# Minibinder design against a Paenibacillus response regulator

The target is a response regulator from Paenibacillus, possibly just one domain of it.

Target sequence: MDTILVVTDDSEIQDVFHAYLRNEGYFVIKVADGLETLNLVKSISFELVILDIQMLRTDSIQACIKIWKMSDTPMVLIKDLSKKT

Starting binder: SPDDVLDEEDLALLIILQKFELEGKSEEAALKEFMKVAGMEDEEEARAIFQRKKRKLERYEKRYTGPFKGASGLPIIALDERAFESMLRIFN

The two are predicted to dock like this:
């Protein structure tokens, strides 16, 4: 069973992705911590990492994306266009 | 690019627009930040590129979505071609 990592502290986003991915036959691990994400990716081979863009510090997003593109793990960002500060 | 995969300048602009929207900053401020990040000095040329990329991002975000949250699907942004292929397979 392929495993997908969902990185967000937004419970509604967690719920919609968990329900969808479980229905598609994936095992889902959910975390809300960027450091834990890095540790998991080093120890588990994920089919995909889904990262909520709001979890990234705005001043470090480019650096994080650059580092992630150098890794072997496929990664996507998600946006919630309805959210504003 | 004709293949819908975002390049690094596209991703940089997406990040700047997200950051500045969250902070309540203007589109003009976003253009200036994009020029700094991309190393552009000609404002007229940079504005044309900025607007073209902004339209590309808007099309991308409407086309490539995951599950619905409320009335709309959540935009999914692939960081590279491998992630793009995985995204298409998983989310269609």

All structures and binding effects described here were predicted by computation, and none was measured.

## Step 1: E61V+L79A

Binder E61, in helix 3, formed a salt bridge with target K79. Binder loop residue L79 lay against target W68, M75 and L77, with a backbone hydrogen bond to M75. Changing both was predicted to be neutral, so the starting design remained the baseline.

V61 had no stable contact, but binder E21 took up a salt bridge to target K79, perhaps compensating. A79 lost only the contact with target L77.

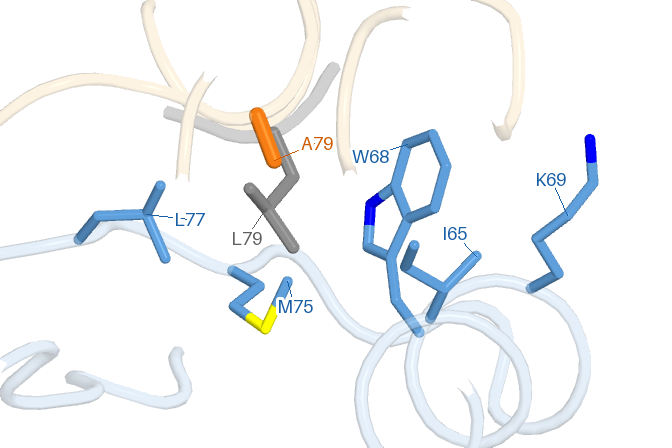
L79A near target W68, M75 and L77, with the old side chain gray, the new one orange and target residues blue. Dashes in these pictures mark polar contacts in a single prediction; the description keeps to bonds found in a majority of the models.

## Step 2: L79H+F91L

Alongside the L79 mutation, this step changed binder F91 in helix 4, which rested on target F17, Y20, L21 and I50. Predicted binding was much weaker, and the baseline stood.

H79 hydrogen-bonded to target W68 and the M75 backbone but left L77. L91 touched target F17, L48 and I50. A polar ring may have suited the greasy site around binder position 79 poorly, though this step could not separate the mutations.

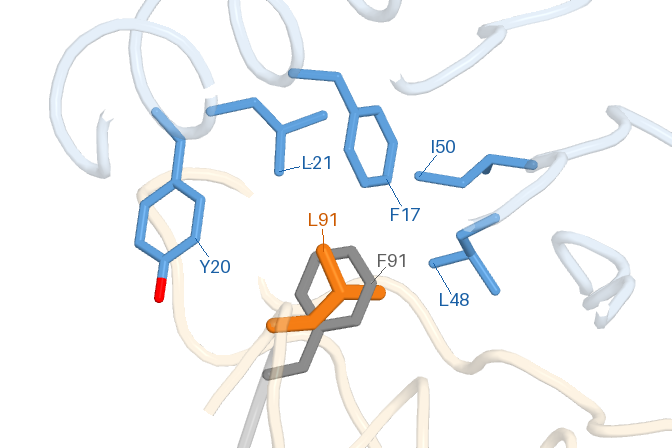
F91L beside target F17, Y20, L21, L48 and I50.

## Step 3: E23D+L74R

Binder E23, in helix 1, made no lasting target contact, while loop residue L74 touched target F17. The pair was predicted to be neutral and was not kept.

D23 likewise had no partner. R74 left target F17, lay along I78 and formed a salt bridge with D80, apparently an even trade of hydrophobic contact for charge pairing.

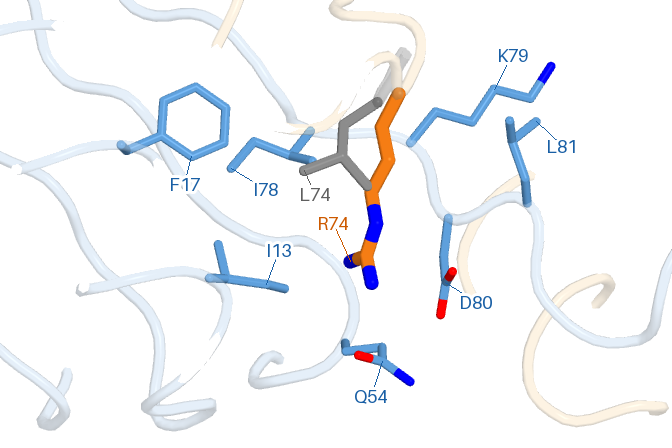
L74R near target F17, I78 and D80.

## Step 4: Q18N+F34W

Binder Q18, in helix 1, leaned on target I53 and K79, whereas F34, in helix 2, had no stable target contact. The mutant was predicted to bind more tightly and became the baseline.

N18 gave up target I53 but hydrogen-bonded to K79, so the shorter amide may have been better placed. W34 still made no stable contact, yet could have contributed through the binder's own packing.

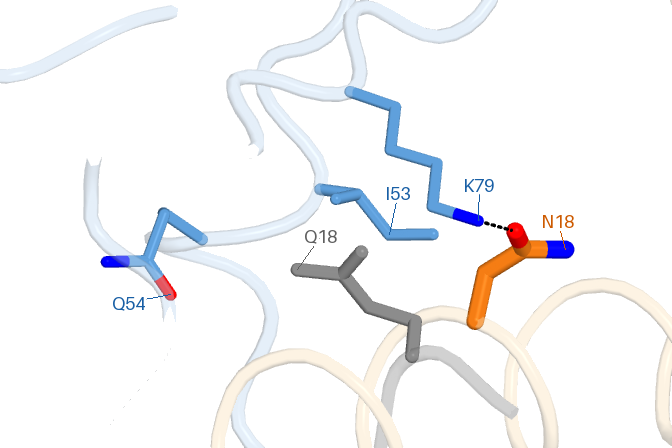
Q18N beside target I53, Q54 and K79.

## Step 5: N92Q

The binder's C-terminal N92 only grazed target Y20. Lengthening it left predicted binding essentially unchanged, and the baseline stayed.

Q92 grazed the same tyrosine, suggesting that either amide contributed little at this edge.

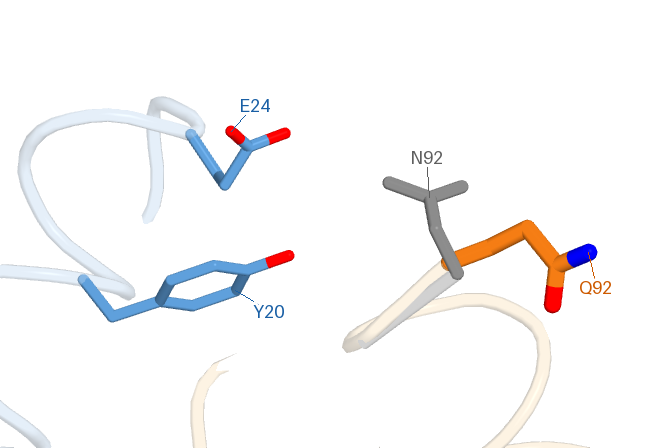
N92Q near target Y20 and E24.

## Step 6: L79M

Binder L79, still against target W68, M75 and L77, was now mutated alone. The design was predicted to bind far more weakly and was dropped.

M79 retained the backbone hydrogen bond and contact with target M75 and L77, but lost W68. Binder helix 1 also lost contacts with target I61 and C64. Hydrophobicity alone seemed insufficient: the longer, flexible methionine probably fitted less well than branched leucine.

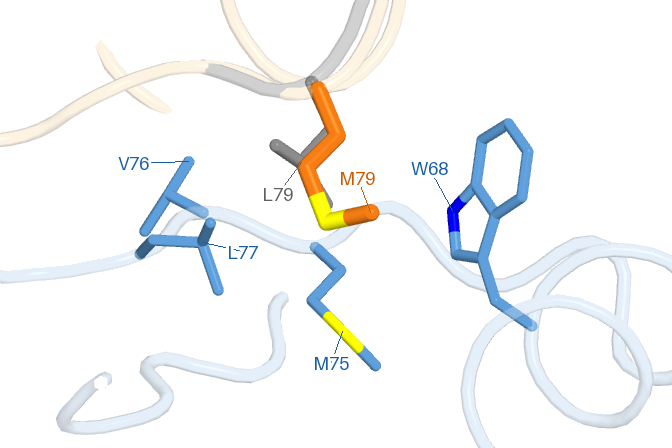
L79M among target W68, M75, V76 and L77.

## Step 7: L74I+S86T

In the current baseline, binder L74 touched target I13, F17, I78 and D80, and S86, in helix 4, touched target P74. The two mutations were predicted to be beneficial, and both were carried forward.

T86 additionally reached target L48, plausibly through its extra methyl group. I74 only brushed its neighbors, so its contacts offered no explanation. Neither mutation was tested alone.

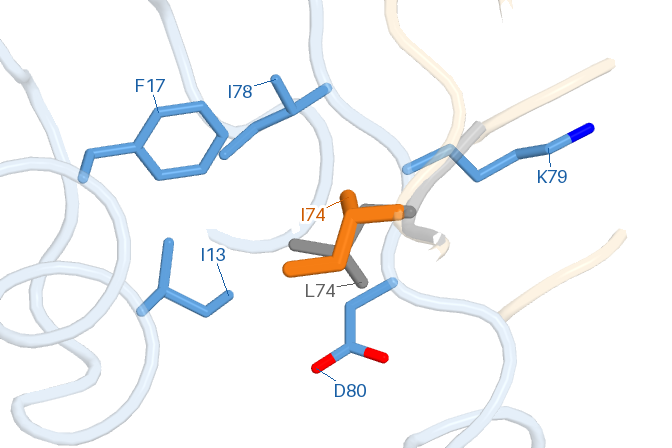
L74I near target I13, F17, I78 and D80.

## Step 8: K19I+I90W

Binder K19, in helix 1, lay against target I53, R57 and T58 and hydrogen-bonded to the L56 backbone. Binder I90, in helix 4, sat on target I4, Y26 and L48. Predicted binding became much weaker, and the pair was discarded.

I19 touched only target I53 and L56, without the hydrogen bond, and binder L22 and E23 lost their bonds to target T85. W90 kept its neighbors and added a hydrogen bond to target Y26. Either the missing lysine or tryptophan's bulk could have been responsible.

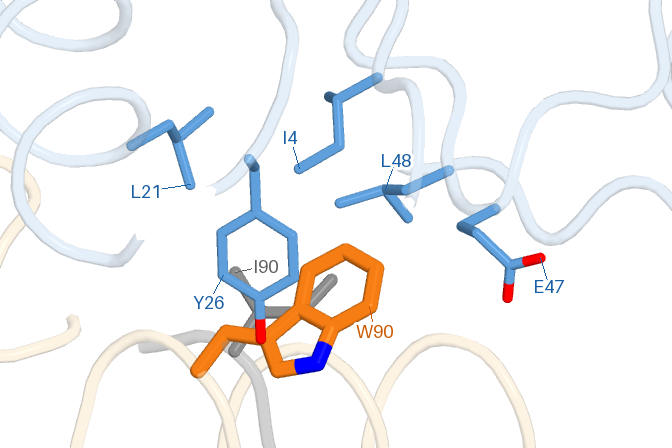
I90W beside target I4, Y26 and L48.

## Step 9: L6W+L79W

Binder loop residues L6 and L79 both touched target W68, and L79 also met M75 and L77. The double tryptophan was predicted to be strongly deleterious, leaving the baseline in place.

W6 lost stable contact with the target. W79 kept leucine's partners and added target V76, but may have crowded the site. A larger side chain did not guarantee a better fit.

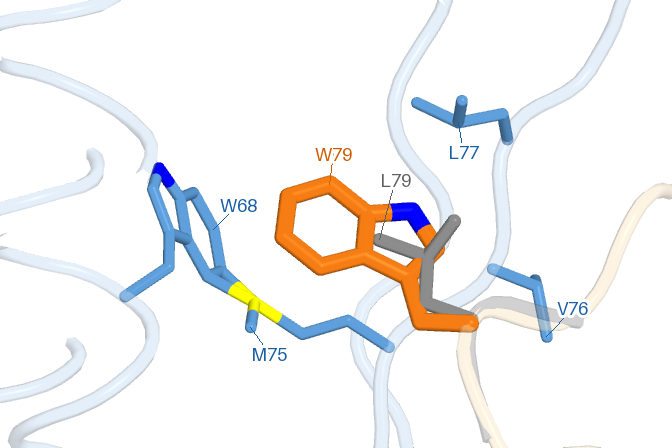
L79W among target W68, M75, V76 and L77.

## Step 10: F91L

Binder F91, resting on target F17, Y20, L21 and I50, was this time changed by itself. Predicted binding was stronger, and the mutant became the baseline.

L91 exchanged target Y20 for L48, while binder F68 gained contact with target V16 and F17. Leucine probably settled better into this largely aliphatic patch. The result also pointed to L79H as the likely liability in step 2, although the baseline had since changed.

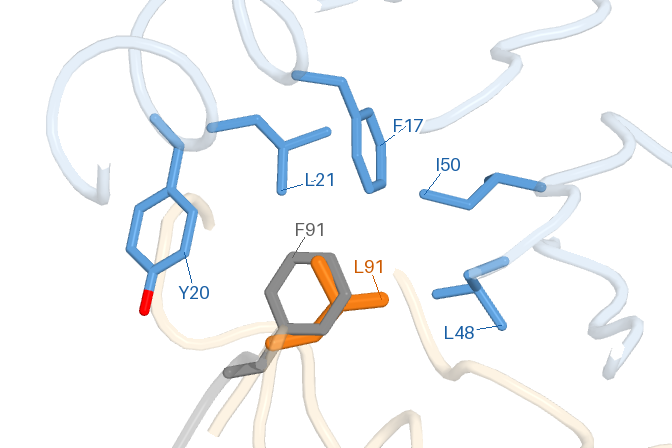
F91L among target F17, L21, L48 and I50.

## Step 11: I15E+T86I

Binder I15, in helix 1, nestled against target I53, L56 and I61, and binder T86 touched target L48 and P74. The mutant was predicted to bind much more weakly and was set aside.

E15 hydrogen-bonded to target Q62 and kept I61, but lost I53 and L56. I86 kept its contacts and added target E47. Putting a charge on a hydrophobic patch was the likelier cost.

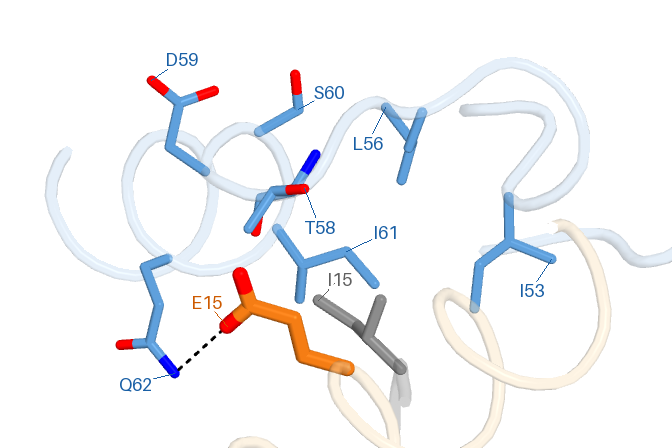
I15E near target I53, L56, I61 and Q62.

## Step 12: L22G+G70S

Binder L22, ending helix 1, contacted target Q54, K79, L81 and K84, and its backbone bonded to T85. Binder loop residue G70 skimmed target V16 and Y20. Predicted binding was far weaker, so the baseline held.

S70 settled against target Y20, but G22 retained only a faint touch on Q54. Glycine removed a well-connected side chain and may also have loosened the helix.

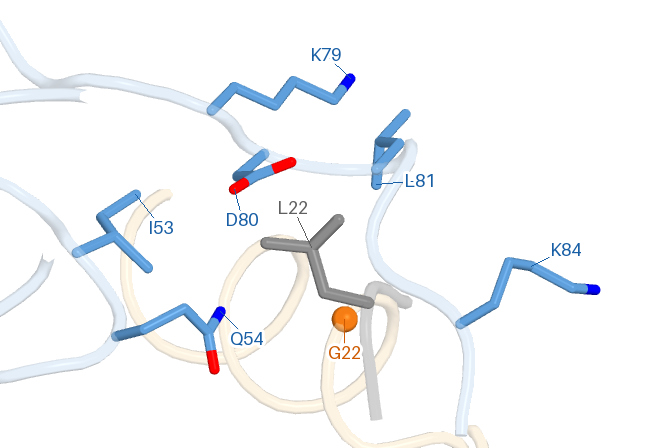
L22G near target Q54, K79, L81 and K84.

## Step 13: L14I+A83S

Binder L14, in helix 1, lightly touched target I53 and L77, while A83, in helix 4, rested on target P74. These mutations were predicted to be neutral and were not adopted.

I14 remained peripheral. S83 added contact with target M75 and a hydrogen bond to its backbone, which perhaps only repaid the cost of taking a hydroxyl out of water.

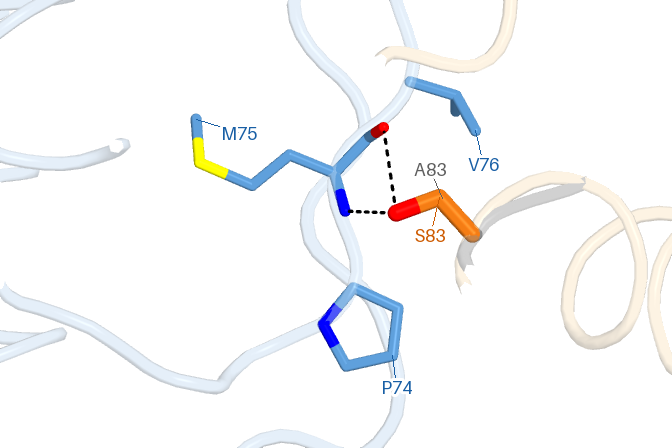
A83S beside target P74, M75 and V76.

## Step 14: I15L+I76L

Binder I15 contacted target I53, L56 and I61, and binder I76, in strand 2, contacted target V76 and I78. The double leucine was predicted to bind more weakly, and the baseline was retained.

L15 kept target L56 but traded I53 and I61 for C64 and L77. L76 lost target V76. Because the mutations preserved size and hydrophobicity, branching probably mattered at one or both sites.

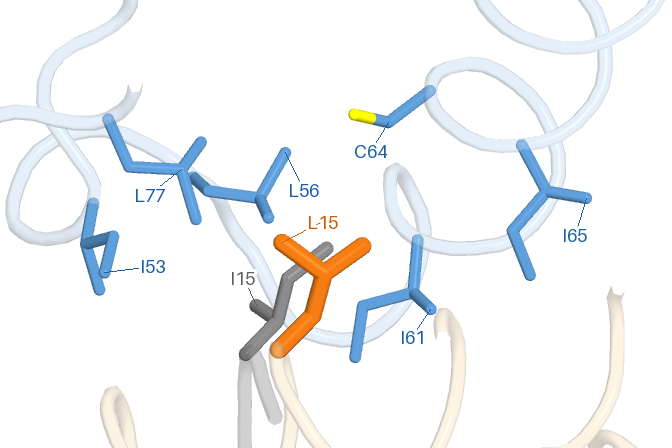
I15L among target I53, L56, I61, C64 and L77.

## Step 15: I15F+E23Y

Binder I15, on the same hydrophobic patch, was mutated with E23, whose backbone now bonded to target T85. The pair was predicted to be strongly deleterious and was not kept.

F15 touched target I53, I61, I65 and L77 but lost L56, and Y23 lost the T85 bond. Binder L6, I16 and N18 also shed contacts, suggesting that the added bulk displaced helix 1.

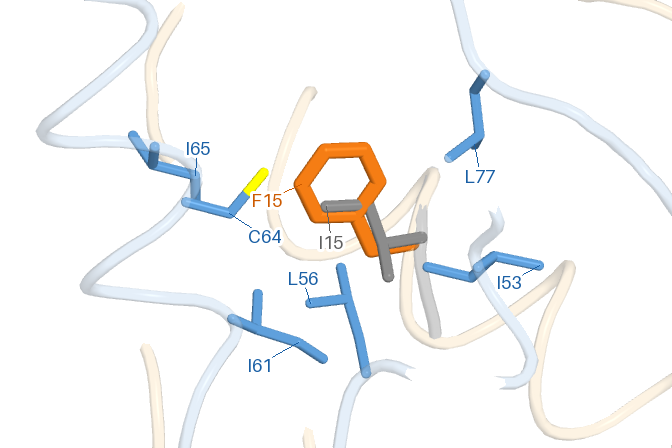
I15F among target I53, L56, I61, I65 and L77.

## Step 16: A12Q+L79Q

Binder A12, in helix 1, brushed target I61 and I65, and L79 occupied its site on target W68, M75 and L77. Predicted binding was much weaker, so the baseline was unchanged.

Q12 lay against target I61. Q79 hydrogen-bonded to the backbones of target W68, T73 and M75 but lost L77. As with histidine, new polar bonds seemed a poor substitute for leucine's fit, though A12Q may have shared the cost.

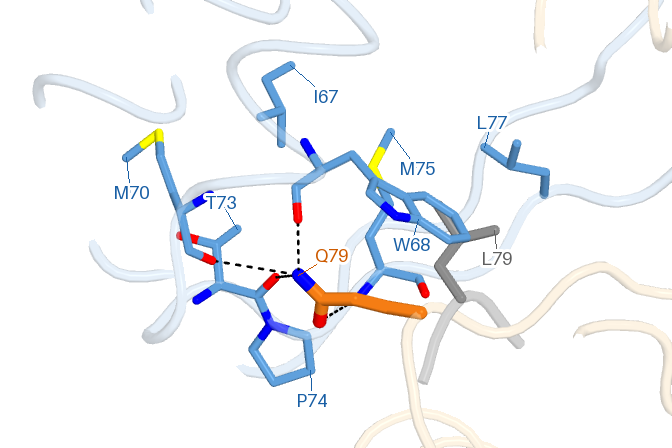
L79Q near target W68, T73, M75 and L77.

## Step 17: V37M+I74V

The backbone of binder V37, in helix 2, bonded to target Q62, and binder I74 now rested on target F17 and I78. The mutant was predicted to bind more weakly and was dropped.

M37 reached target T58 and I61 but lost the Q62 bond. V74 left target F17 and only skimmed I78 and D80. Unlike the arginine in step 3, it offered no salt bridge in exchange, but either mutation could have caused the decline.

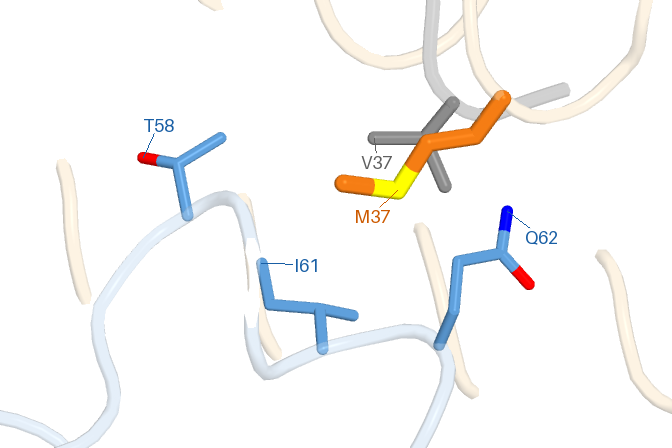
V37M beside target T58, I61 and Q62.

## Step 18: A78S+L91F

Binder A78, in strand 2, had only glancing contact with target M75 and V76, while binder L91 sat on target F17, L21, L48 and I50. Predicted binding was weaker, and the baseline remained.

S78 stayed marginal. F91 regained target Y20 but lost L48 and I50. This mirrored step 10 and made the returning phenylalanine the probable cause.

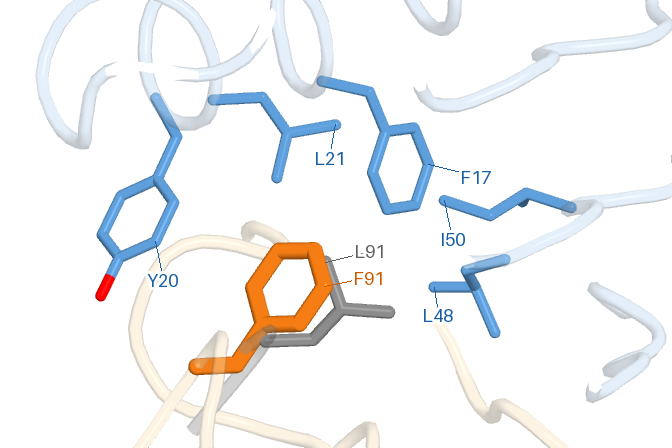
L91F beside target F17, Y20, L21, L48 and I50.

## Step 19: E21A+A83N

Binder E21, in helix 1, formed salt bridges with target K79 and K84, and binder A83 touched target P74. The combination was predicted to be strongly deleterious and was discarded.

A21 had no stable target contact. N83 kept target P74 and bonded to the M75 backbone, much as serine had. The lost salt bridges were the likelier cause, although asparagine's larger size could also have mattered.

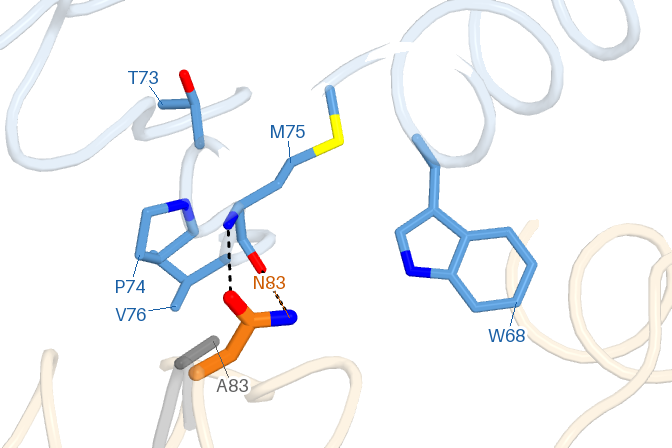
A83N near target P74, M75 and V76.

## The final design

The best design was the baseline from step 10, carrying Q18N+F34W+L74I+S86T+F91L. It was predicted to bind much more tightly than the starting design, with a confidently modelled interface.

Final binder: SPDDVLDEEDLALLIILNKFELEGKSEEAALKEWMKVAGMEDEEEARAIFQRKKRKLERYEKRYTGPFKGASGIPIIALDERAFETMLRILN

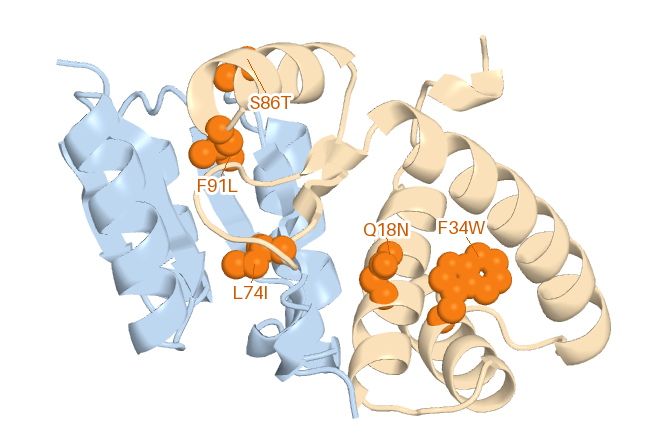
The final complex, with the target pale blue, the binder pale orange and side chains that differ from the start as orange spheres.

## What this target wants from a binder

The predictions favored branched aliphatic side chains on the target's hydrophobic patches. The clearest cases, each isolated by a single mutation, were binder L79 on target W68, M75 and L77, and binder L91 on target F17, L21, L48 and I50. Paired mutations also supported binder I15 on target I53, L56 and I61, L22 near target L81, and I90 on target I4, Y26 and L48. The favored design had binder I74 against target F17 and I78, and T86 against target L48 and P74.

Backbone hydrogen bonds joined binder P75, I77 and L79 to target K79, L77 and M75, respectively. Around this strand pairing, the predictions favored polar groups with specific partners: binder N18 for target K79, acidic E21 for target K79 and K84, and the long K19 for the target backbone at L56. That evidence, too, came from paired mutations.

The predictions disfavored longer, bulkier or polar residues at binder position 79, although alanine was tolerated alongside E61V. They also disfavored phenylalanine at binder position 91, and designs that replaced I15 or stripped the side chains from E21 or L22. Extra hydrogen bonds did not rescue designs that lost well-fitted hydrophobic contacts.